The target is the regulatory protein MarR from Spirochaetota, and the binder is a 69-residue minibinder.
Target sequence: MHQQLCALKDILRSITQLEEAIQATYHISLTEAMVLCAIDGGCRYAHDLAEDVGLSPSRLSRIIAGLERKGLLEREQNREDRRHWQNRPTEAGKTLLVHMKTEGIDIPPALESIILVHEKE
Starting binder sequence: SDEKEFKKTLKRAKDLQKAVRNKEIGKGEGLQLTKSIIRDALATGENVPDSLVQELLQIVISILALIFN

Modelled complex:
Amino acid sequence: MHQQLCALKDILRSITQLEEAIQATYHISLTEAMVLCAIDGGCRYAHDLAEDVGLSPSRLSRIIAGLERKGLLEREQNREDRRHWQNRPTEAGKTLLVHMKTEGIDIPPALESIILVHEKE
Amino acid sequence: SDEKEFKKTLKRAKDLQKAVRNKEIGKGEGLQLTKSIIRDALATGENVPDSLVQELLQIVISILALIFN
Repeated sequence: MHQQLCALKDILRSITQLEEAIQATYHISLTEAMVLCAIDGGCRYAHDLAEDVGLSPSRLSRIIAGLERKGLLEREQNREDRRHWQNRPTEAGKTLLVHMKTEGIDIPPALESIILVHEKE
Repeated sequence: SDEKEFKKTLKRAKDLQKAVRNKEIGKGEGLQLTKSIIRDALATGENVPDSLVQELLQIVISILALIFN
């Protein structure tokens, strides 16, 4: 067994563990978590958000609707351009994000160096 | 052969890296395709030269850095 194949196995297991931990702890998918995080980080308009997370507009709309039903996200009309909607986390959504970043998810070691060097989440 | 199949997987990884870097594919779909590439590499990787496996590993790490950053 190559050491490089062992590293690949560890990476695959770690990605799966992250997905499972988010679902088990917060009852959202990793994709839903990525969308919520992007909105909290300032990516509030649907077009920019779809591009950032790599979703079709229709699939993004379904993800946003699901987050709204769960009380984690809300839409508001842009006061400066009433033709555009923007998204923002609810208080519950903000609480979920803070918990996820501080105490709620152990990042598997194989991903930790990749994530911590470039991004915290 | 396993090496021939591994090289196809390596090509897929290079294409995905390019697509993620150029934002032609999003982070969510990119992550799922990365998982598929790893599974296929593990299926054939025992019987291929170390240099090919190392090359694939570096590409996978690069893709994940792009996705999570």
Nothing here was tested at the bench: the structures are computed, and each verdict of better or worse reflects how a structure prediction model scored the interface.

The first mutant carried I38G + L64Y. In the starting design, which served as the parent, binder residue I38 on helix 2 packed on target residues L8 and L12, while L64 on helix 3 packed on target I15 and I114. The pair was predicted to be neutral, so the parent stayed. G38 only grazed L8 and L12, but Y64 kept both of the old contacts and added target I11. The larger aromatic surface may have offset the side chain lost at position 38.

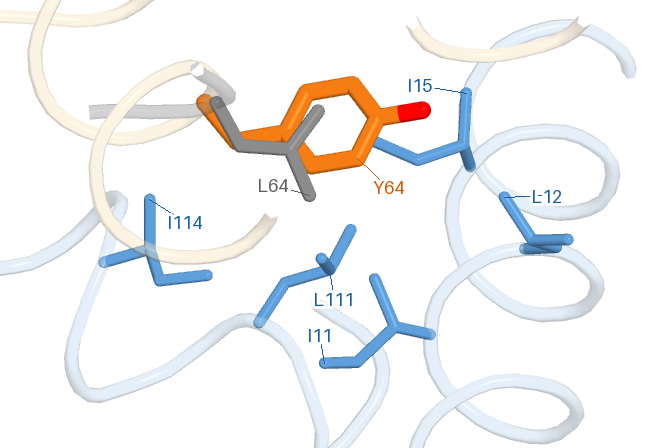
Close-up of L64Y, with the old side chain in gray, the new one in orange and target residues I11, L12, I15, L111 and I114 in blue. The close-ups each come from a single predicted structure, whose polar contacts are dashed; the text goes by what most predictions agree on, which may be fewer bonds.

Next came K35N + L57I. Binder K35 on helix 2 packed on target L12 and I15 and formed a salt bridge with target E19; L57 on helix 3 packed on target Q4, A7 and L8. This mutant scored below the parent and was dropped. N35 still packed on L12 and I15, but the salt bridge was gone, and I57 no longer reached A7. Asparagine has no charge to offer E19, a likely part of the loss, though the two mutations were not separated.

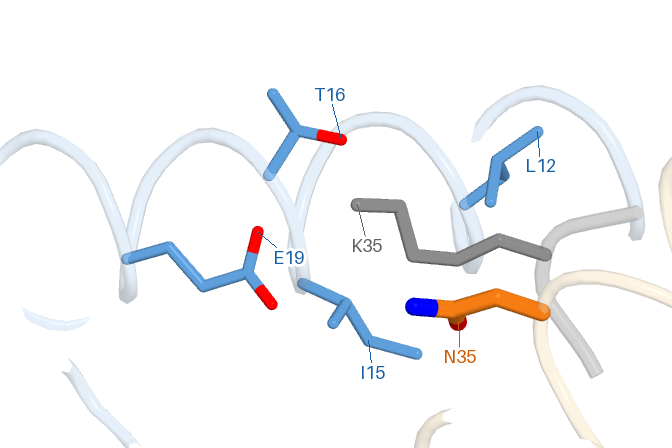
Close-up of K35N, old side chain gray and new one orange, with target residues L12, I15, T16 and E19 in blue.

The third mutant was E29L + V53Y. Binder E29 had no lasting contact with the target, and binder V53, at the start of helix 3, packed on target Q4 and L5. The combination was expected to hurt, and the parent was kept. L29 made only slight contact with target V53 and G54, while Y53 packed on the same two residues as the valine had. One possible reason is that leucine put an oily side chain where it found little to cover, but tyrosine's bulk may also have contributed.

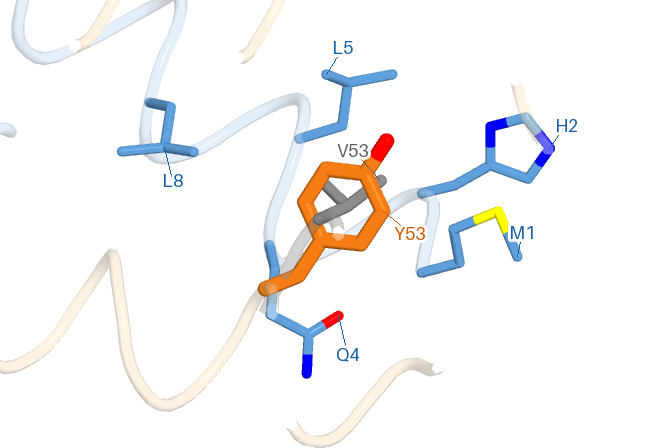
Close-up of V53Y, showing the gray valine, the orange tyrosine and target residues M1, H2, Q4, L5 and L8 in blue.

R39Y + V53Q returned to position 53. Binder R39 on helix 2 merely brushed target L12, and V53 had the contacts just described. In silico, this mutant performed on a par with the parent, which remained in place. Y39 settled on nothing, whereas Q53 held Q4 and L5 and also packed on target H2. Glutamine is polar, as are H2 and Q4, so it plausibly suited this spot at least as well as valine did.

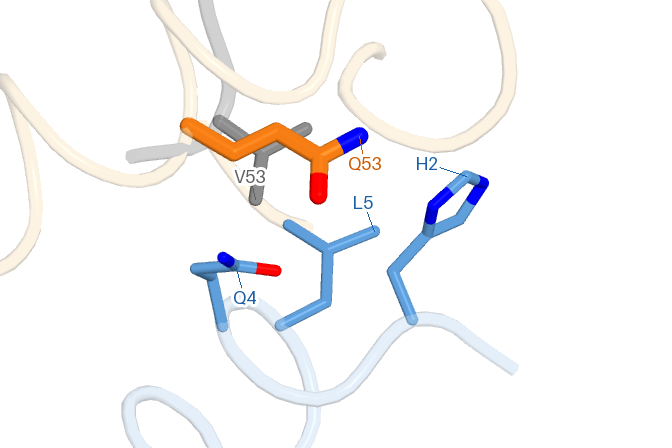
Close-up of V53Q, old side chain in gray and new one in orange, near target residues H2, Q4 and L5 in blue.

A triple mutant followed, R39K + V60S + I61V. Besides the loosely placed R39, it altered two helix 3 residues: V60, which packed on target L8 and I11, and I61, which packed on target I114. The change was computed to be neither favorable nor unfavorable, and the parent did not change. K39 packed on L12, V61 kept I114, and S60 was left with a faint touch on L8. Serine is smaller and more polar than valine, which fits its weaker packing; gains elsewhere, such as binder L56 packing on L8, may have compensated.

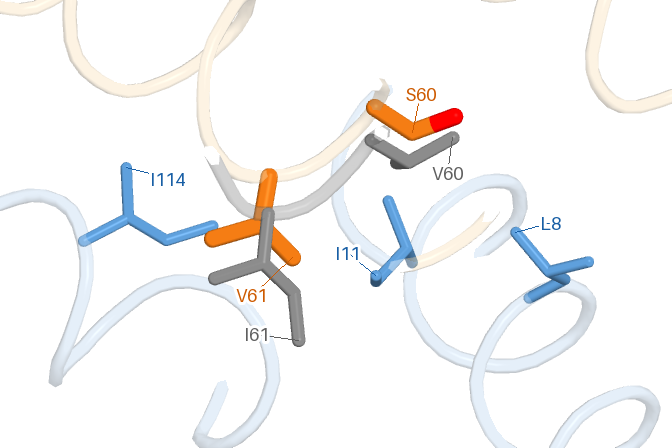
Close-up of I61V and V60S, with old side chains gray, new ones orange and target residues L8, I11 and I114 blue.

Then came G28D + N69H. G28, near the start of helix 2, had no side chain to offer and no steady contact; N69, the last residue, only skimmed target I114 and I115. This mutant outperformed the parent in silico, so D28 and H69 were carried forward. D28 packed on target T31, V53 and L55, hydrogen-bonded to T31 and formed a salt bridge with target R59, while H69 found no steady partner. An acid beside a basic arginine is a sensible match, so the contacts point to D28, although the mutations were made together.

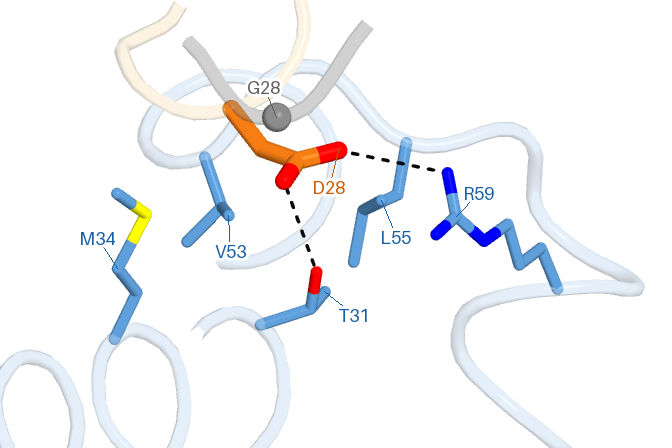
Close-up of G28D, with the new aspartate in orange and target residues T31, M34, V53, L55 and R59 in blue.

On this new parent, K27Y + E46H + L64M was tried. Binder K27 hydrogen-bonded through its backbone to the backbones of target D52 and V53, E46 packed on target L5, and L64 packed on target I15 and I114. The mutant underperformed in silico and was set aside. M64 kept its contacts and added I11, and H46 stayed on L5, but Y27 kept only the backbone bond to D52, and the salt bridge from D28 to R59 disappeared. The bulkier tyrosine may have disturbed this edge, though three mutations at once leave the cause open.

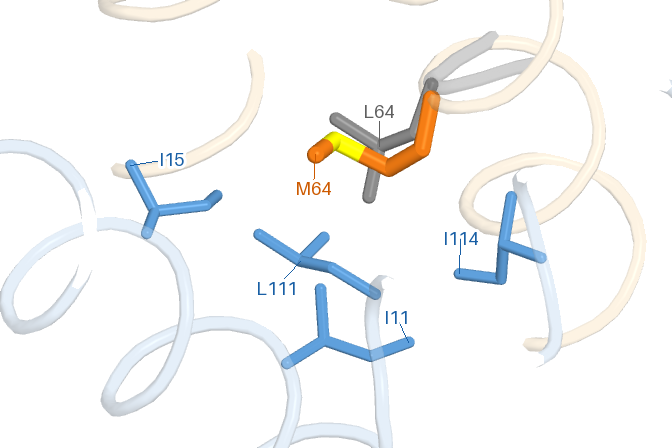
Close-up of L64M, gray leucine and orange methionine, with target residues I11, I15, L111 and I114 in blue.

E29D + D50S tested two acidic positions. By now E29 packed on target G54 and bonded through its backbone to that of target V53; D50, on helix 3, packed on target M1 and hydrogen-bonded to its backbone. The result was predicted to be neutral, and the parent stood. D29 still packed on G54 but lost the backbone bond, and S50 had only passing contact with H2 and Q4. Aspartate kept the negative charge, which may be why so little changed at position 29.

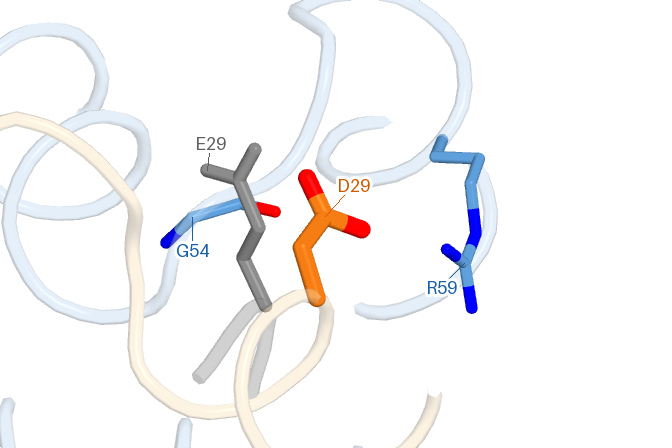
Close-up of E29D, with the old side chain gray, the new one orange and target residues G54 and R59 blue.

K27H + I67Y went back to position 27, where K27 held the backbones of D52 and V53, and also changed I67, which lightly touched target M34. The mutant was predicted to be deleterious, so neither mutation was kept. H27 packed on M34 but bonded only to the backbone of D52, and Y67 made no steady contact. Histidine's gain on M34 evidently did not make up for whatever was lost, perhaps the bond to V53.

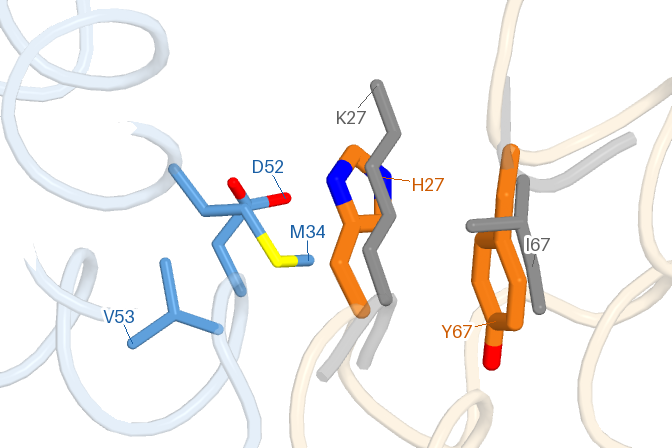
Close-up of K27H and I67Y, old side chains gray and new ones orange, with target residues M34, D52 and V53 in blue.

The same histidine was then paired with a different partner in K27H + A65Y. Binder A65, on helix 3, sat close to target I114 without really packing on it. Again the mutant scored below the parent, which was retained. H27 now had only weak contact with M34, D52 and V53, and Y65 did little more against I114 and V117, even though H69 gained contacts with I115. Losing the backbone bonds at position 27 is a plausible cause, but Y65 cannot be ruled out.

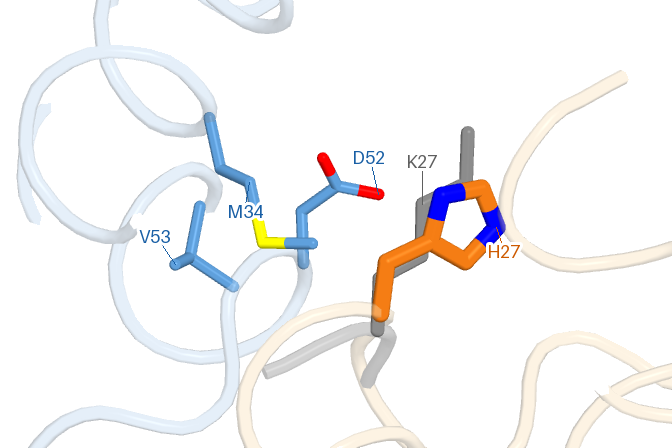
Close-up of K27H, gray lysine and orange histidine, with target residues M34, D52 and V53 in blue.

K35R + E46A revisited the salt bridge to E19 and the loop contact of E46 with L5. It was computed to be about as favorable as the parent, so nothing was carried forward. R35 packed on L12 and I15 and kept the salt bridge, while A46 was reduced to a light touch on M1 and L5. Arginine carries the same positive charge as lysine, which probably explains why the swap at position 35 was tolerated.

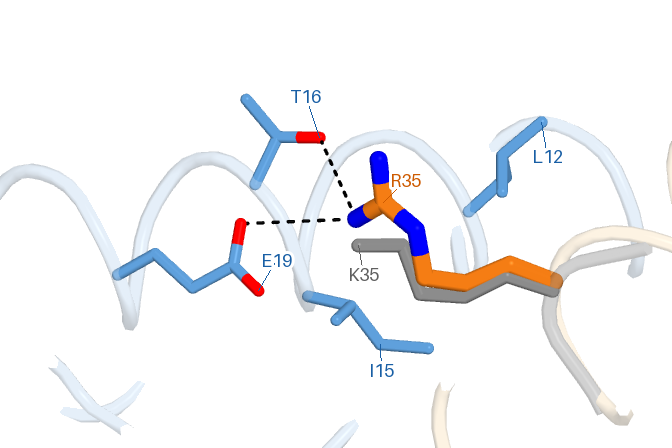
Close-up of K35R, old side chain gray and new one orange, beside target residues L12, I15, T16 and E19 in blue.

S36Q + V53Q + H69N came next. Binder S36 touched nothing steadily, V53 packed on target M1, Q4 and L5, and H69 had no settled contact. The triple mutant was expected to help, and all three mutations entered the parent. Q36 still made no steady contact, Q53 packed on H2, Q4 and L5, and the N69 side chain hydrogen-bonded to the backbone of target I114. Polar side chains could suit both contact sites, but the share owed to each mutation is unknown.

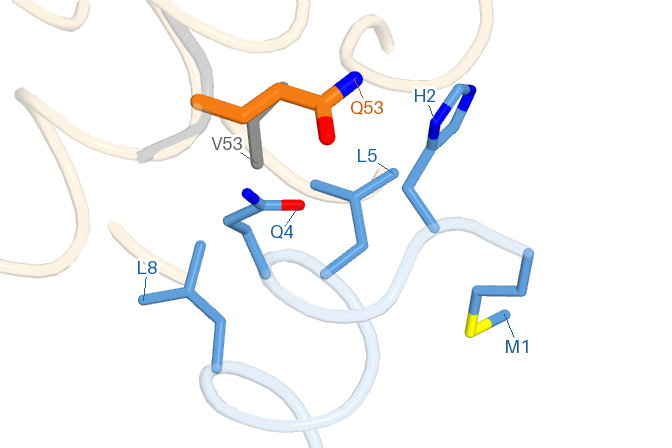
Close-up of V53Q in this mutant, gray valine and orange glutamine, with target residues M1, H2, Q4, L5 and L8 in blue.

G26R + N69V altered both ends of the contact surface. Binder G26, in a loop, lay lightly against target E51, D52, V53 and G54, and N69 held the backbone of I114. This mutant scored far below the parent and was rejected. R26 packed on V53, G54 and L55, and V69 packed on I115, yet the backbone bonds of K27 and the bond from D28 to T31 were lost. A large side chain in place of glycine probably crowded its neighbors, while valine could not replace asparagine's hydrogen bond.

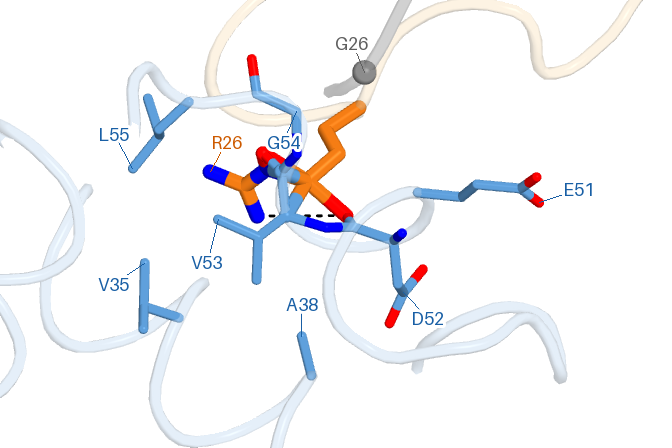
Close-up of G26R, with the new arginine in orange and target residues V35, A38, E51, D52, V53, G54 and L55 in blue.

D28E + F68L varied the acid at position 28, which hydrogen-bonded to T31 and packed on T31, V53 and L55, along with F68, which packed on target L18 and I115. The model saw no real difference, and the parent was unchanged. E28 kept D28's contacts and formed a salt bridge with R59; L68 kept I115 but lost L18. Since glutamate is also acidic, the similar result at position 28 is unsurprising.

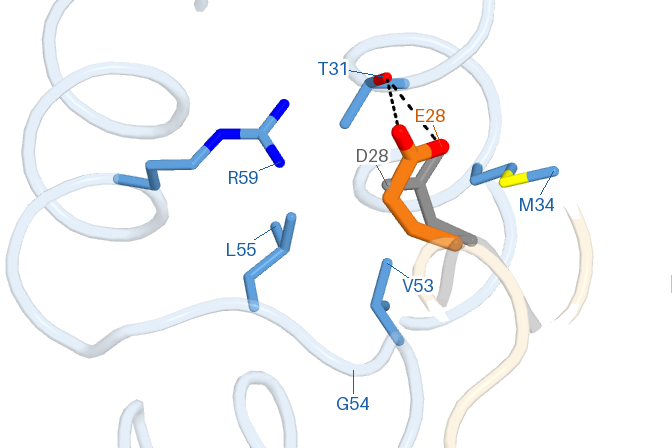
Close-up of D28E, old side chain gray and new one orange, with target residues T31, M34, V53, G54, L55 and R59 in blue.

In G45A + I61M, G45 was a loop residue brushing target L5, and I61 packed on I114. The outcome was predicted to be neutral, and the parent held. A45 had no steady contact, and M61 still packed on I114. Methionine is nonpolar like isoleucine, so this contact could survive the swap.

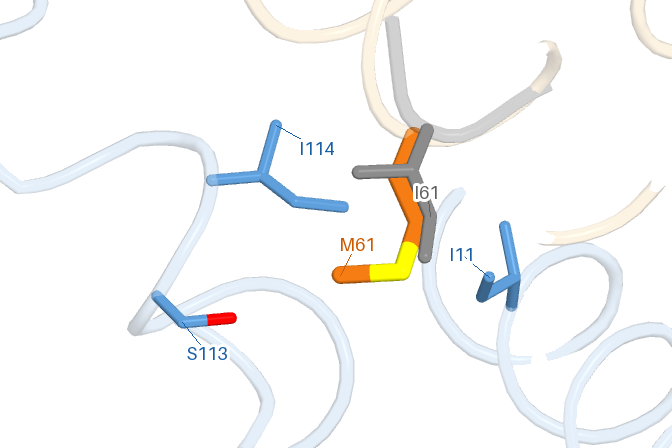
Close-up of I61M, gray isoleucine and orange methionine, with target residues I11, S113 and I114 in blue.

The last mutant was L57H + A65K. L57 packed on target Q4, A7 and L8, and A65 lay near I114. It outscored the parent, and both mutations were kept. H57 hydrogen-bonded to Q4 while still packing on A7 and L8, and K65 packed on I114. Histidine can serve a polar and a nonpolar neighbor at once, which may have helped, though K65 could share the credit.

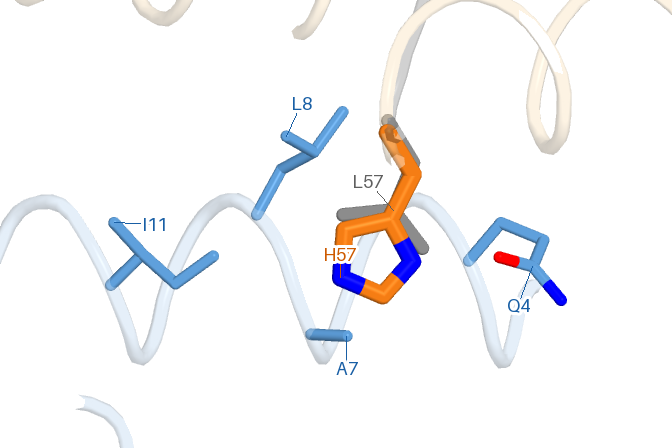
Close-up of L57H, old side chain gray and new one orange, with target residues Q4, A7, L8 and I11 in blue.

This final mutant was the best overall, and it was predicted to be far better than the starting design. It differs from the start by G28D, S36Q, V53Q, L57H and A65K; position 69 ended as the original asparagine.
Final binder sequence: SDEKEFKKTLKRAKDLQKAVRNKEIGKDEGLQLTKQIIRDALATGENVPDSLQQELHQIVISILKLIFN

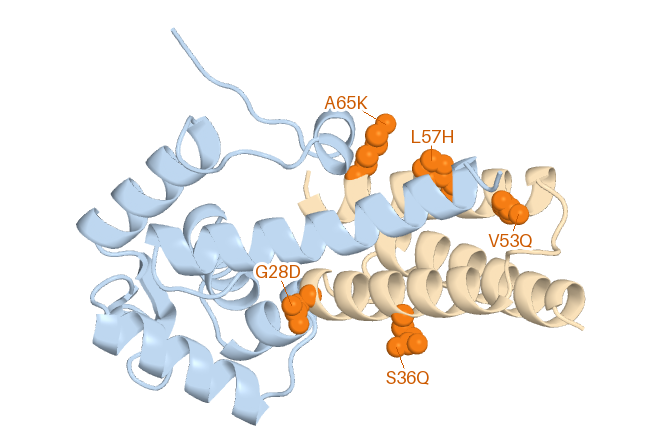
The whole final complex, with the target in pale blue, the binder in pale orange and the side chains that differ from the start as orange spheres.

What, then, do the predictions favor against this target? Along the middle of the interface, nonpolar binder side chains at L31, I38, L42, V60, I61, L64 and F68 cover target residues such as L5, L8, L12, I15 and I114. Exact shape seems to matter less there, since I61V, I61M and F68L all came in neutral mutants. Position 35 favors a positive charge facing E19: arginine was tolerated, while asparagine appeared in a worse mutant. Position 28 favors an acid near T31 and R59. Around target Q4, polar groups that can also pack look useful, namely Q53 and H57, and N69 can hold the backbone at the far end, though these gains all came in combinations. The things to avoid are replacing K27, which was part of a worse mutant every time, and, more tentatively, placing bulk at G26 or an oily side chain at position 29.